The target was the UPF0250 protein CUN60_10795 from Pseudomonadota, or possibly one domain of it: MSENSKMEELLQFPCSFAIKIMGFNHPELIAEVSAIIIKHTEGFNHEKDLQYKLSRAGNYLSITANINATSKAQLDSIYLALNSHPLVKITL

The starting binder was a nanobody (VHH) of 113 residues: DVQLQASGGGSVQAGGSLRLSCVASQNISRFFFLGWYRQVPGSQRERVALIAGRTIIYAGSVEGRFTISRDNAKNSIYLQMNNLKPEDSAVYYCRADGLEPYWGQGTQVTVSS

Co-folded model of the target and the binder:
Amino acid sequence: MSENSKMEELLQFPCSFAIKIMGFNHPELIAEVSAIIIKHTEGFNHEKDLQYKLSRAGNYLSITANINATSKAQLDSIYLALNSHPLVKITL
Amino acid sequence: DVQLQASGGGSVQAGGSLRLSCVASQNISRFFFLGWYRQVPGSQRERVALIAGRTIIYAGSVEGRFTISRDNAKNSIYLQMNNLKPEDSAVYYCRADGLEPYWGQGTQVTVSS
């Protein structure tokens, strides 16, 4: 338990960071999420940095976006923008 | 399964123009990303132009000269290429990204001095 807390406290920038998003299965979700990430990052390439899959019932899309996180402020800005989007249900 | 058929390639002199077309076997409004890529032998494919929702992105080497567009009624994606240069010579591939990525078969563009 304390090892996991230490690892979270040791997040040092720049670092590779995986943002996980779940949103409604909508044609624009993936593109809208990607546009938010592109606005806040450099070097993001959807072909290799983005993974998504449909939920078993088909109602949601699960997205993982791998970014080069440069600061806590940058991450906070991305999460704020994602959480404000009406198609995004959960961010982790 | 989605099929993409690319066409419109050919040989032109430097300064010329070509228009590439890519016809999809399904409604292109279902795709999250639509793009054109190119490949020179011995190199990796490079992204030339991308439509991501309302955002359009171009490679710096083609910005101002190339225009990507779509026509949902015709299930088609286009690349208008103006002021072509010898370094634009490559095989051009269209790509559509839904839950899985799909590639066209490619169309050769050759620009001579």

Residues are numbered sequentially along each chain, not by an antibody scheme. Nothing here was measured: every structure and every effect on binding is a prediction.

The site on the target spanned a helical stretch from Ile30 to Lys39, loop residues including Pro27, His46 and Glu47, and strand residues including Leu50, Tyr52, Leu54 and Leu61. The starting nanobody approached it with all three of its CDR loops, while framework residues Tyr37 and Arg47 hydrogen-bonded to the target's Glu47 and His46, respectively. Each candidate was made from the running best, initially this starting design, and compared with it. All substitutions were in the binder.

The first candidate, Asp97→Glu in CDR3, was predicted to destabilize the complex. Aspartate had hydrogen-bonded to the target's His46, whereas the glutamate variant could not be placed reliably on the target. Glutamate keeps the charge but adds a methylene group, so side-chain length may have mattered here.

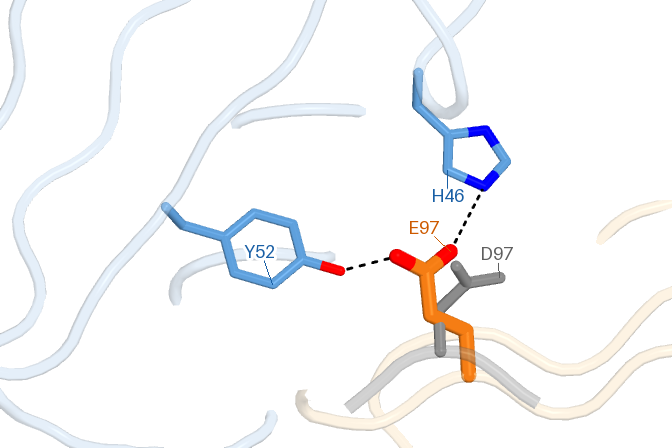
Asp97→Glu beside target His46 and Tyr52, with the old side chain in gray, the new one in orange and target residues in blue. Throughout, dashed lines are the polar contacts of just the one model drawn; the text goes by what most predictions agree on, which may be fewer bonds.

Combining Phe32→Tyr and Phe33→Leu in CDR1 made the modelled interaction much weaker. Phe32 had rested against the target's Pro27, Ile30 and Tyr52, and Phe33 against its Ile30, Ser34, His46 and Leu50. The variant had no well-defined binding mode. Either the added hydroxyl or the lost ring could have disturbed this largely nonpolar packing.

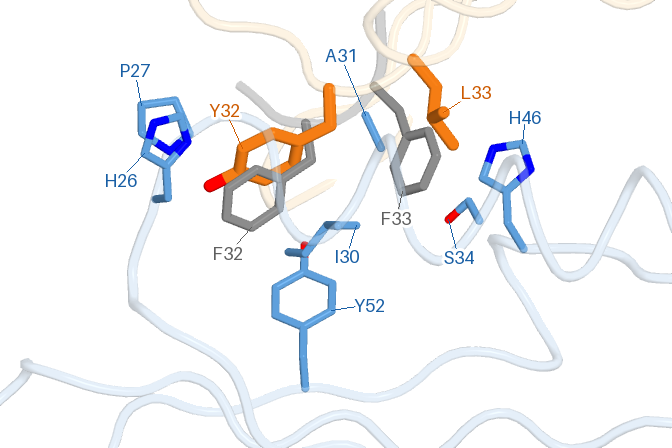
Phe32→Tyr and Phe33→Leu with target His26, Pro27, Ile30, Ala31, Ser34, His46 and Tyr52.

With Gly53→Ala in CDR2, predicted binding was essentially unchanged. Glycine had only grazed the target's Ala31, while the new methyl group lay against both Ala31 and Glu32. The extra contact brought no clear benefit, and the substitution was not kept.

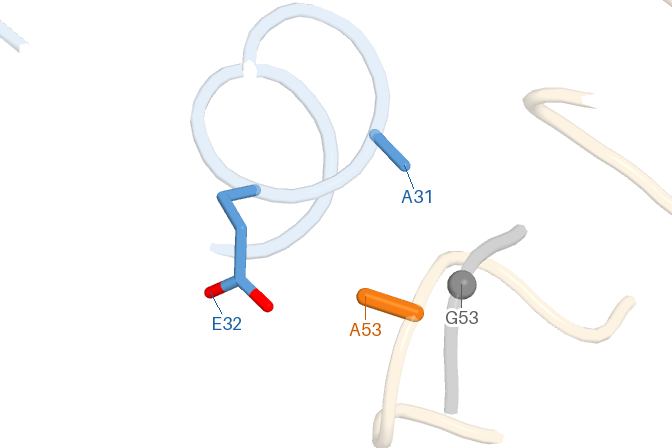
Gly53→Ala next to target Ala31 and Glu32.

Ile57→Val, also in CDR2, left the modelled interaction about as strong as before. Isoleucine had packed against the target's Ile38, but valine, one carbon smaller, made no consistent contact with the target. That packing apparently contributed little. The starting design remained the running best.

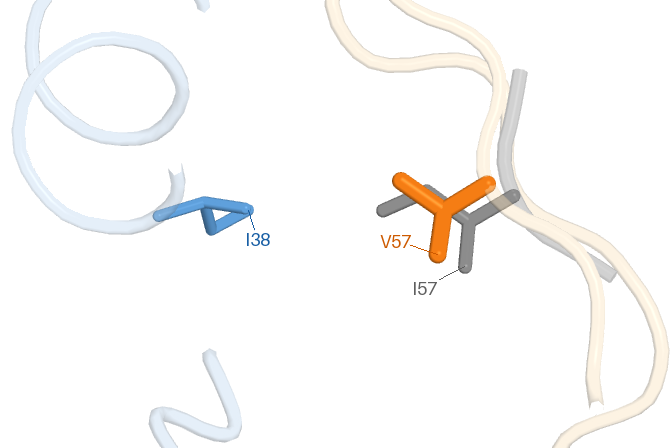
Ile57→Val near target Ile38.

The pairing of Ala52→Val in CDR2 with Leu99→Phe in CDR3 was predicted to stabilize the complex. Valine settled against the target's Ala31, which alanine had hardly reached. Phenylalanine kept leucine's contacts with the target's Tyr52 and Leu54 and extended to Lys53 and Leu61. The larger nonpolar groups plausibly covered more surface, outweighing the loss of the hydrogen bond from binder Arg47 to target His46. Their separate contributions could not be judged from this candidate, which became the running best.

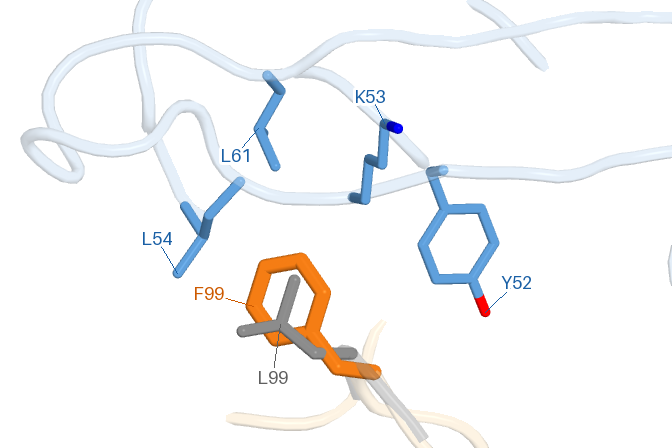
Leu99→Phe among target Tyr52, Lys53, Leu54 and Leu61.

Phe33→Leu on its own greatly reduced predicted binding. The phenylalanine had bridged the target's Ile30, Ser34, His46 and Leu50, and without it no dependable pose emerged. Leucine is also hydrophobic, so the size and flat shape of the ring seemed to matter. This substitution might alone have accounted for the earlier CDR1 result.

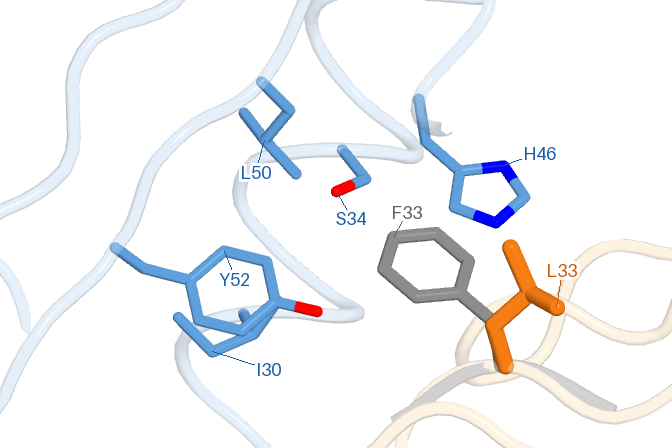
Phe33→Leu, with the variant laid onto the earlier design's pose, beside target Ile30, Ser34, His46, Leu50 and Tyr52.

At the neighboring position, Phe32→Met was predicted to destabilize the complex severely. In the running best, the ring lay against the target's Ile30 and Tyr52; with methionine, the binder's placement was uncertain. A flexible chain was probably a poor substitute for a rigid aromatic face.

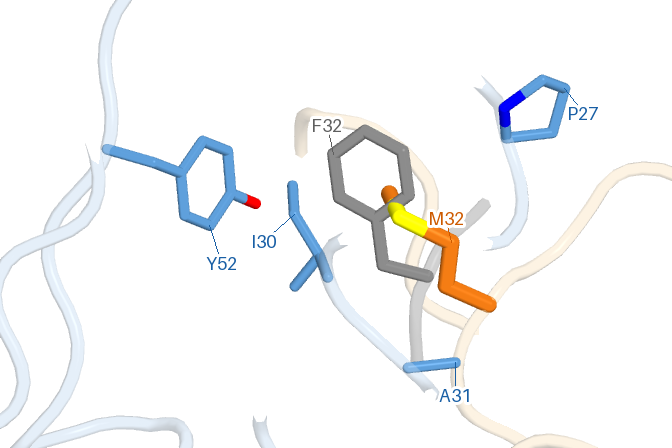
Phe32→Met with target Pro27, Ile30, Ala31 and Tyr52.

When Phe33→Leu was joined by Gly98→Glu in CDR3, the modelled interaction became far weaker. Gly98 had made a backbone hydrogen bond to the target's Tyr52, but neither this bond nor the packing at position 33 could be assessed in the poorly defined complex. Since Phe33→Leu was already very damaging alone, the effect of the glutamate remained unknown.

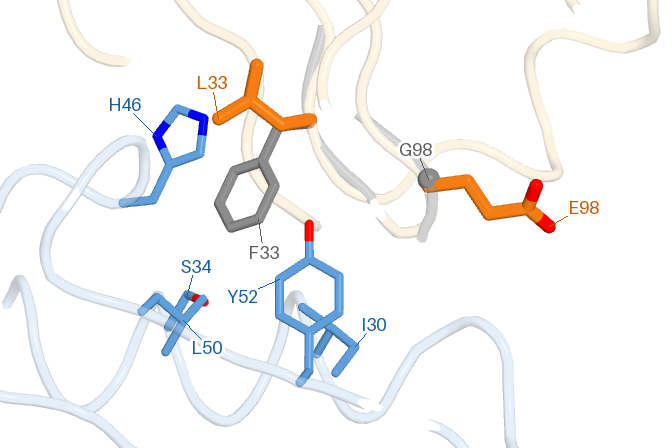
Phe33→Leu and Gly98→Glu, with the variant laid onto the earlier design's pose, beside target Ile30, Ser34, His46, Leu50 and Tyr52.

Predicted binding was reduced by Gly53→Val. Valine packed against the target's Ala31 where glycine had scarcely touched it, so the contacts did not explain the decline. Its branched side chain may have crowded the helix or strained the binder's loop.

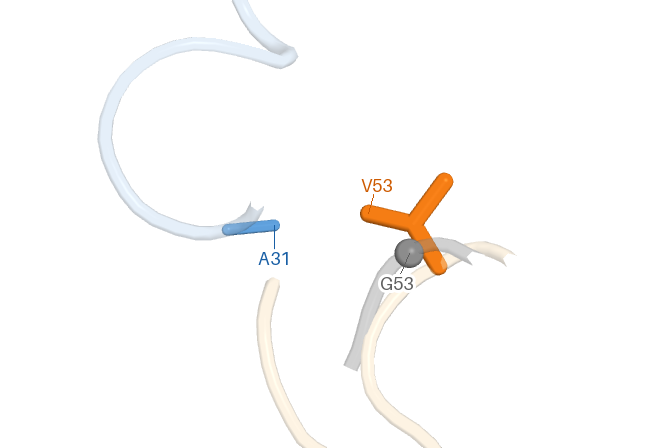
Gly53→Val next to target Ala31.

Leu50→Phe in CDR2 weakened the modelled interaction sharply. The binder's leucine had sat against the target's His46, and the phenylalanine variant found no convincing pose. With binder Phe33 and Asp97 also meeting that histidine, there may have been too little room for another ring.

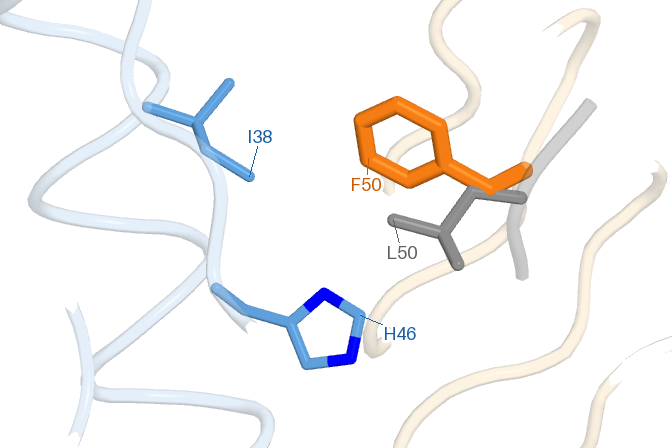
Binder Leu50→Phe near target Ile38 and His46.

Gly53→Ala, now in a binder carrying Val52 and Phe99, improved predicted binding. Alanine again replaced a glancing contact with packing against the target's Ala31 and Glu32. This time, binder Val52 also reached target Ala35, binder Thr55 met target Lys39, and binder Arg47 regained its hydrogen bond to target His46. A methyl group, less bulky than valine's side chain, may have helped seat CDR2 along the helix once the earlier substitutions were present. This candidate became the running best.

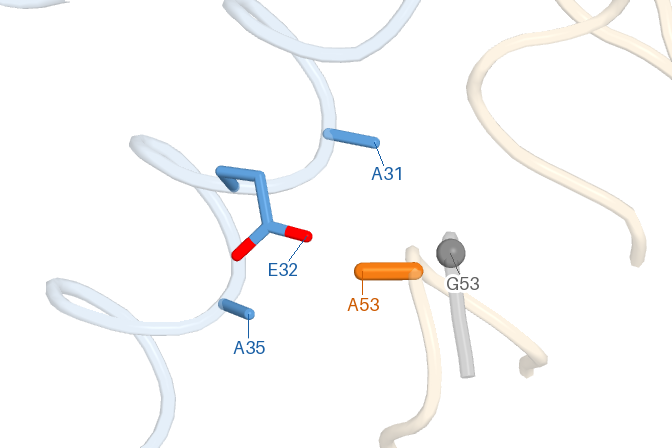
Gly53→Ala with target Ala31, Glu32 and Ala35.

Together, Asp97→Ser and Phe99→Asp were predicted to destabilize the complex. Serine preserved the hydrogen bond to the target's His46 and both bonded to and packed against its Glu47. Aspartate at position 99, however, only brushed the target's Glu47 and Tyr52, where phenylalanine had covered Ile30, Tyr52, Leu54 and Leu61.

The binder also shifted. Its Phe32 lost target Tyr52 and gained Ala31 and His46, while its Phe33 exchanged target Ser34 and Leu50 for Ile38. Replacing a ring on a hydrophobic patch with a charge was a plausible cause, although neither substitution was tested alone.

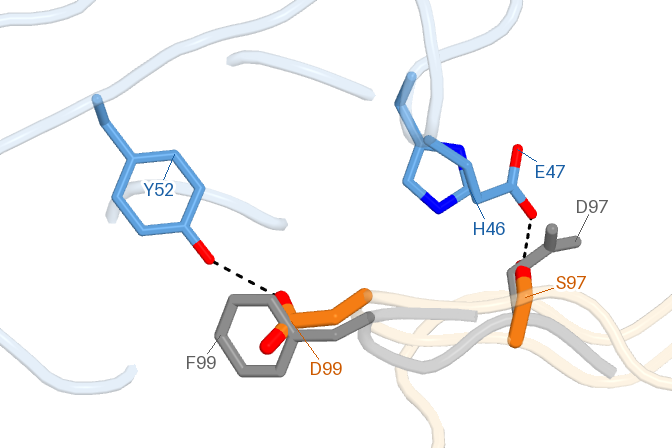
Asp97→Ser and Phe99→Asp, with the old binder laid onto the new pose, beside target His46, Glu47 and Tyr52.

The reversion Val52→Ala made the modelled interaction weaker. Valine had packed against the target's Ala31 and Ala35, which alanine only skimmed. Contacts from binder Thr55 to target Lys39 and from binder Phe99 to target Ile30 also disappeared. Valine thus contributed in its own right in this background, probably by filling the space over the two small helix residues.

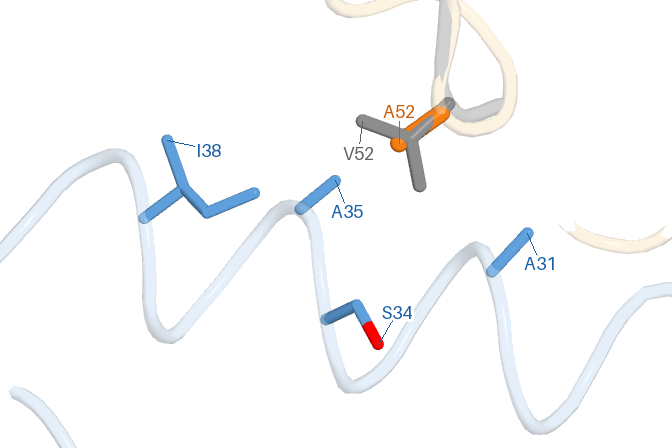
Val52→Ala facing target Ala31, Ser34, Ala35 and Ile38.

Phe32→Met, repeated in the Ala53 background, greatly reduced predicted binding. Methionine retained the ring's contacts with the target's Ile30 and Tyr52 and added Pro27. Elsewhere, binder Arg47 lost its hydrogen bond to target His46, and binder Phe99 lost target Ile30. Touching the same residues was not enough, which suggested that the ring also supported the surrounding interface.

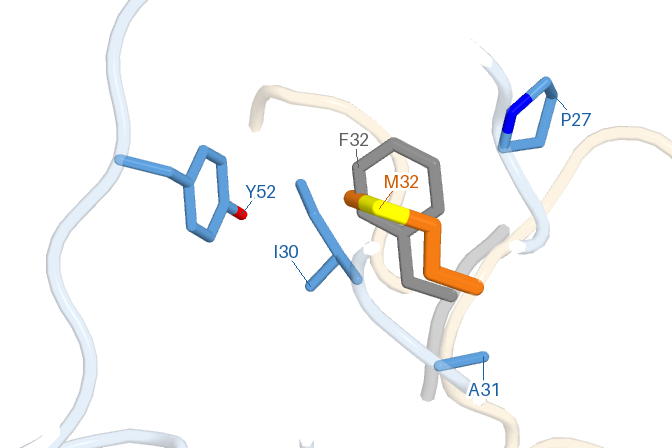
Phe32→Met among target Pro27, Ile30, Ala31 and Tyr52.

In the same background, Asp97→Glu was predicted to destabilize the complex substantially. Glutamate still hydrogen-bonded to the target's His46 and gained a bond to its Tyr52, but binder Phe99 no longer packed against target Ile30. The longer side chain may have displaced CDR3, though these modest contact changes did not fully explain so large an effect.

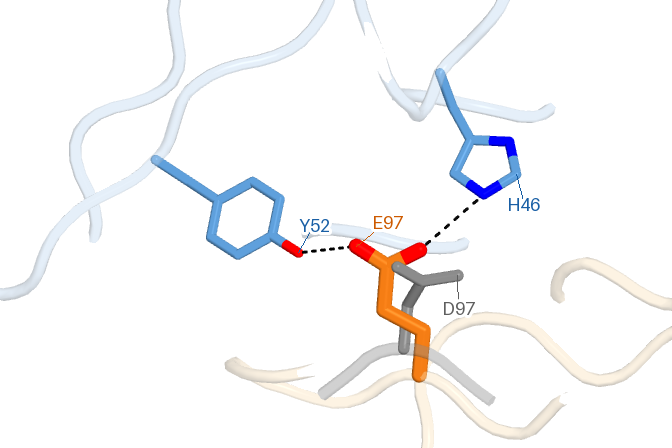
Asp97→Glu with target His46 and Tyr52.

With Ile57→Val in the running best, the modelled interaction became stronger. Valine made only light contact with the target's Ile38, against which isoleucine had packed, so the contacts offered no direct explanation. The substitution had been neutral in the starting design, and its value apparently depended on the intervening changes. It was kept.

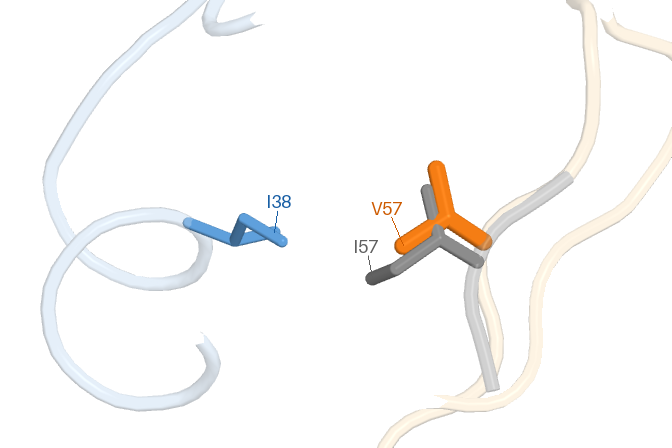
Ile57→Val beside target Ile38.

The best design overall carried Ala52→Val, Gly53→Ala, Ile57→Val and Leu99→Phe. Its interface was modelled with confidence, and its predicted binding was greatly improved over the start. Its sequence was: DVQLQASGGGSVQAGGSLRLSCVASQNISRFFFLGWYRQVPGSQRERVALIVARTIVYAGSVEGRFTISRDNAKNSIYLQMNNLKPEDSAVYYCRADGFEPYWGQGTQVTVSS

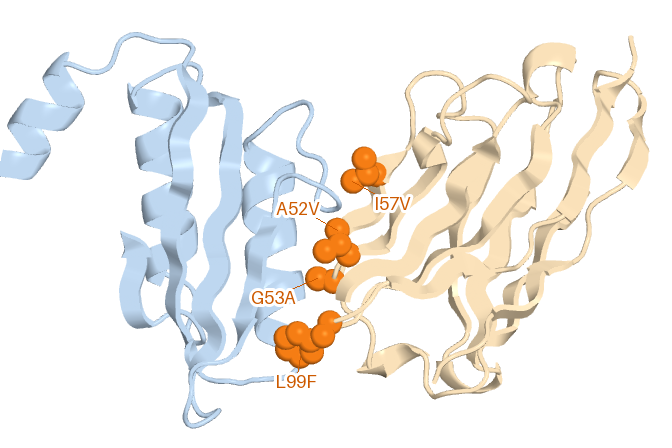
The whole final complex, with the target in pale blue, the binder in pale orange and the side chains that differ from the start as orange spheres.

For this target, the predictions favored an aromatic core: binder Phe32 against target Ile30 and Tyr52, and binder Phe33 against target Ser34, His46 and Leu50. Binder Phe99 extended that core over target Ile30, Tyr52, Leu54 and Leu61, although its contribution was never isolated. Along the target's helix, they favored compact nonpolar side chains, with valine at binder position 52, alanine at 53 and valine at 57. The last two helped only after other substitutions were in place.

Around the target's His46, the favored binder retained Leu50 for packing and Asp97 and Arg47 for hydrogen bonds. Binder Tyr37 and Arg95 met target Glu47, the Gly98 backbone bonded to target Tyr52, Arg54 formed a salt bridge with target Glu32, and Thr55 lay against target Lys39, though none of these binder residues was varied alone.

The predictions argued against methionine at binder position 32, leucine at 33, phenylalanine at 50, a return to alanine at 52, valine at 53 and glutamate at 97, and more tentatively against aspartate at 99. They favored side chains matched in size and shape to each part of the site, and an added contact did not by itself make a better design.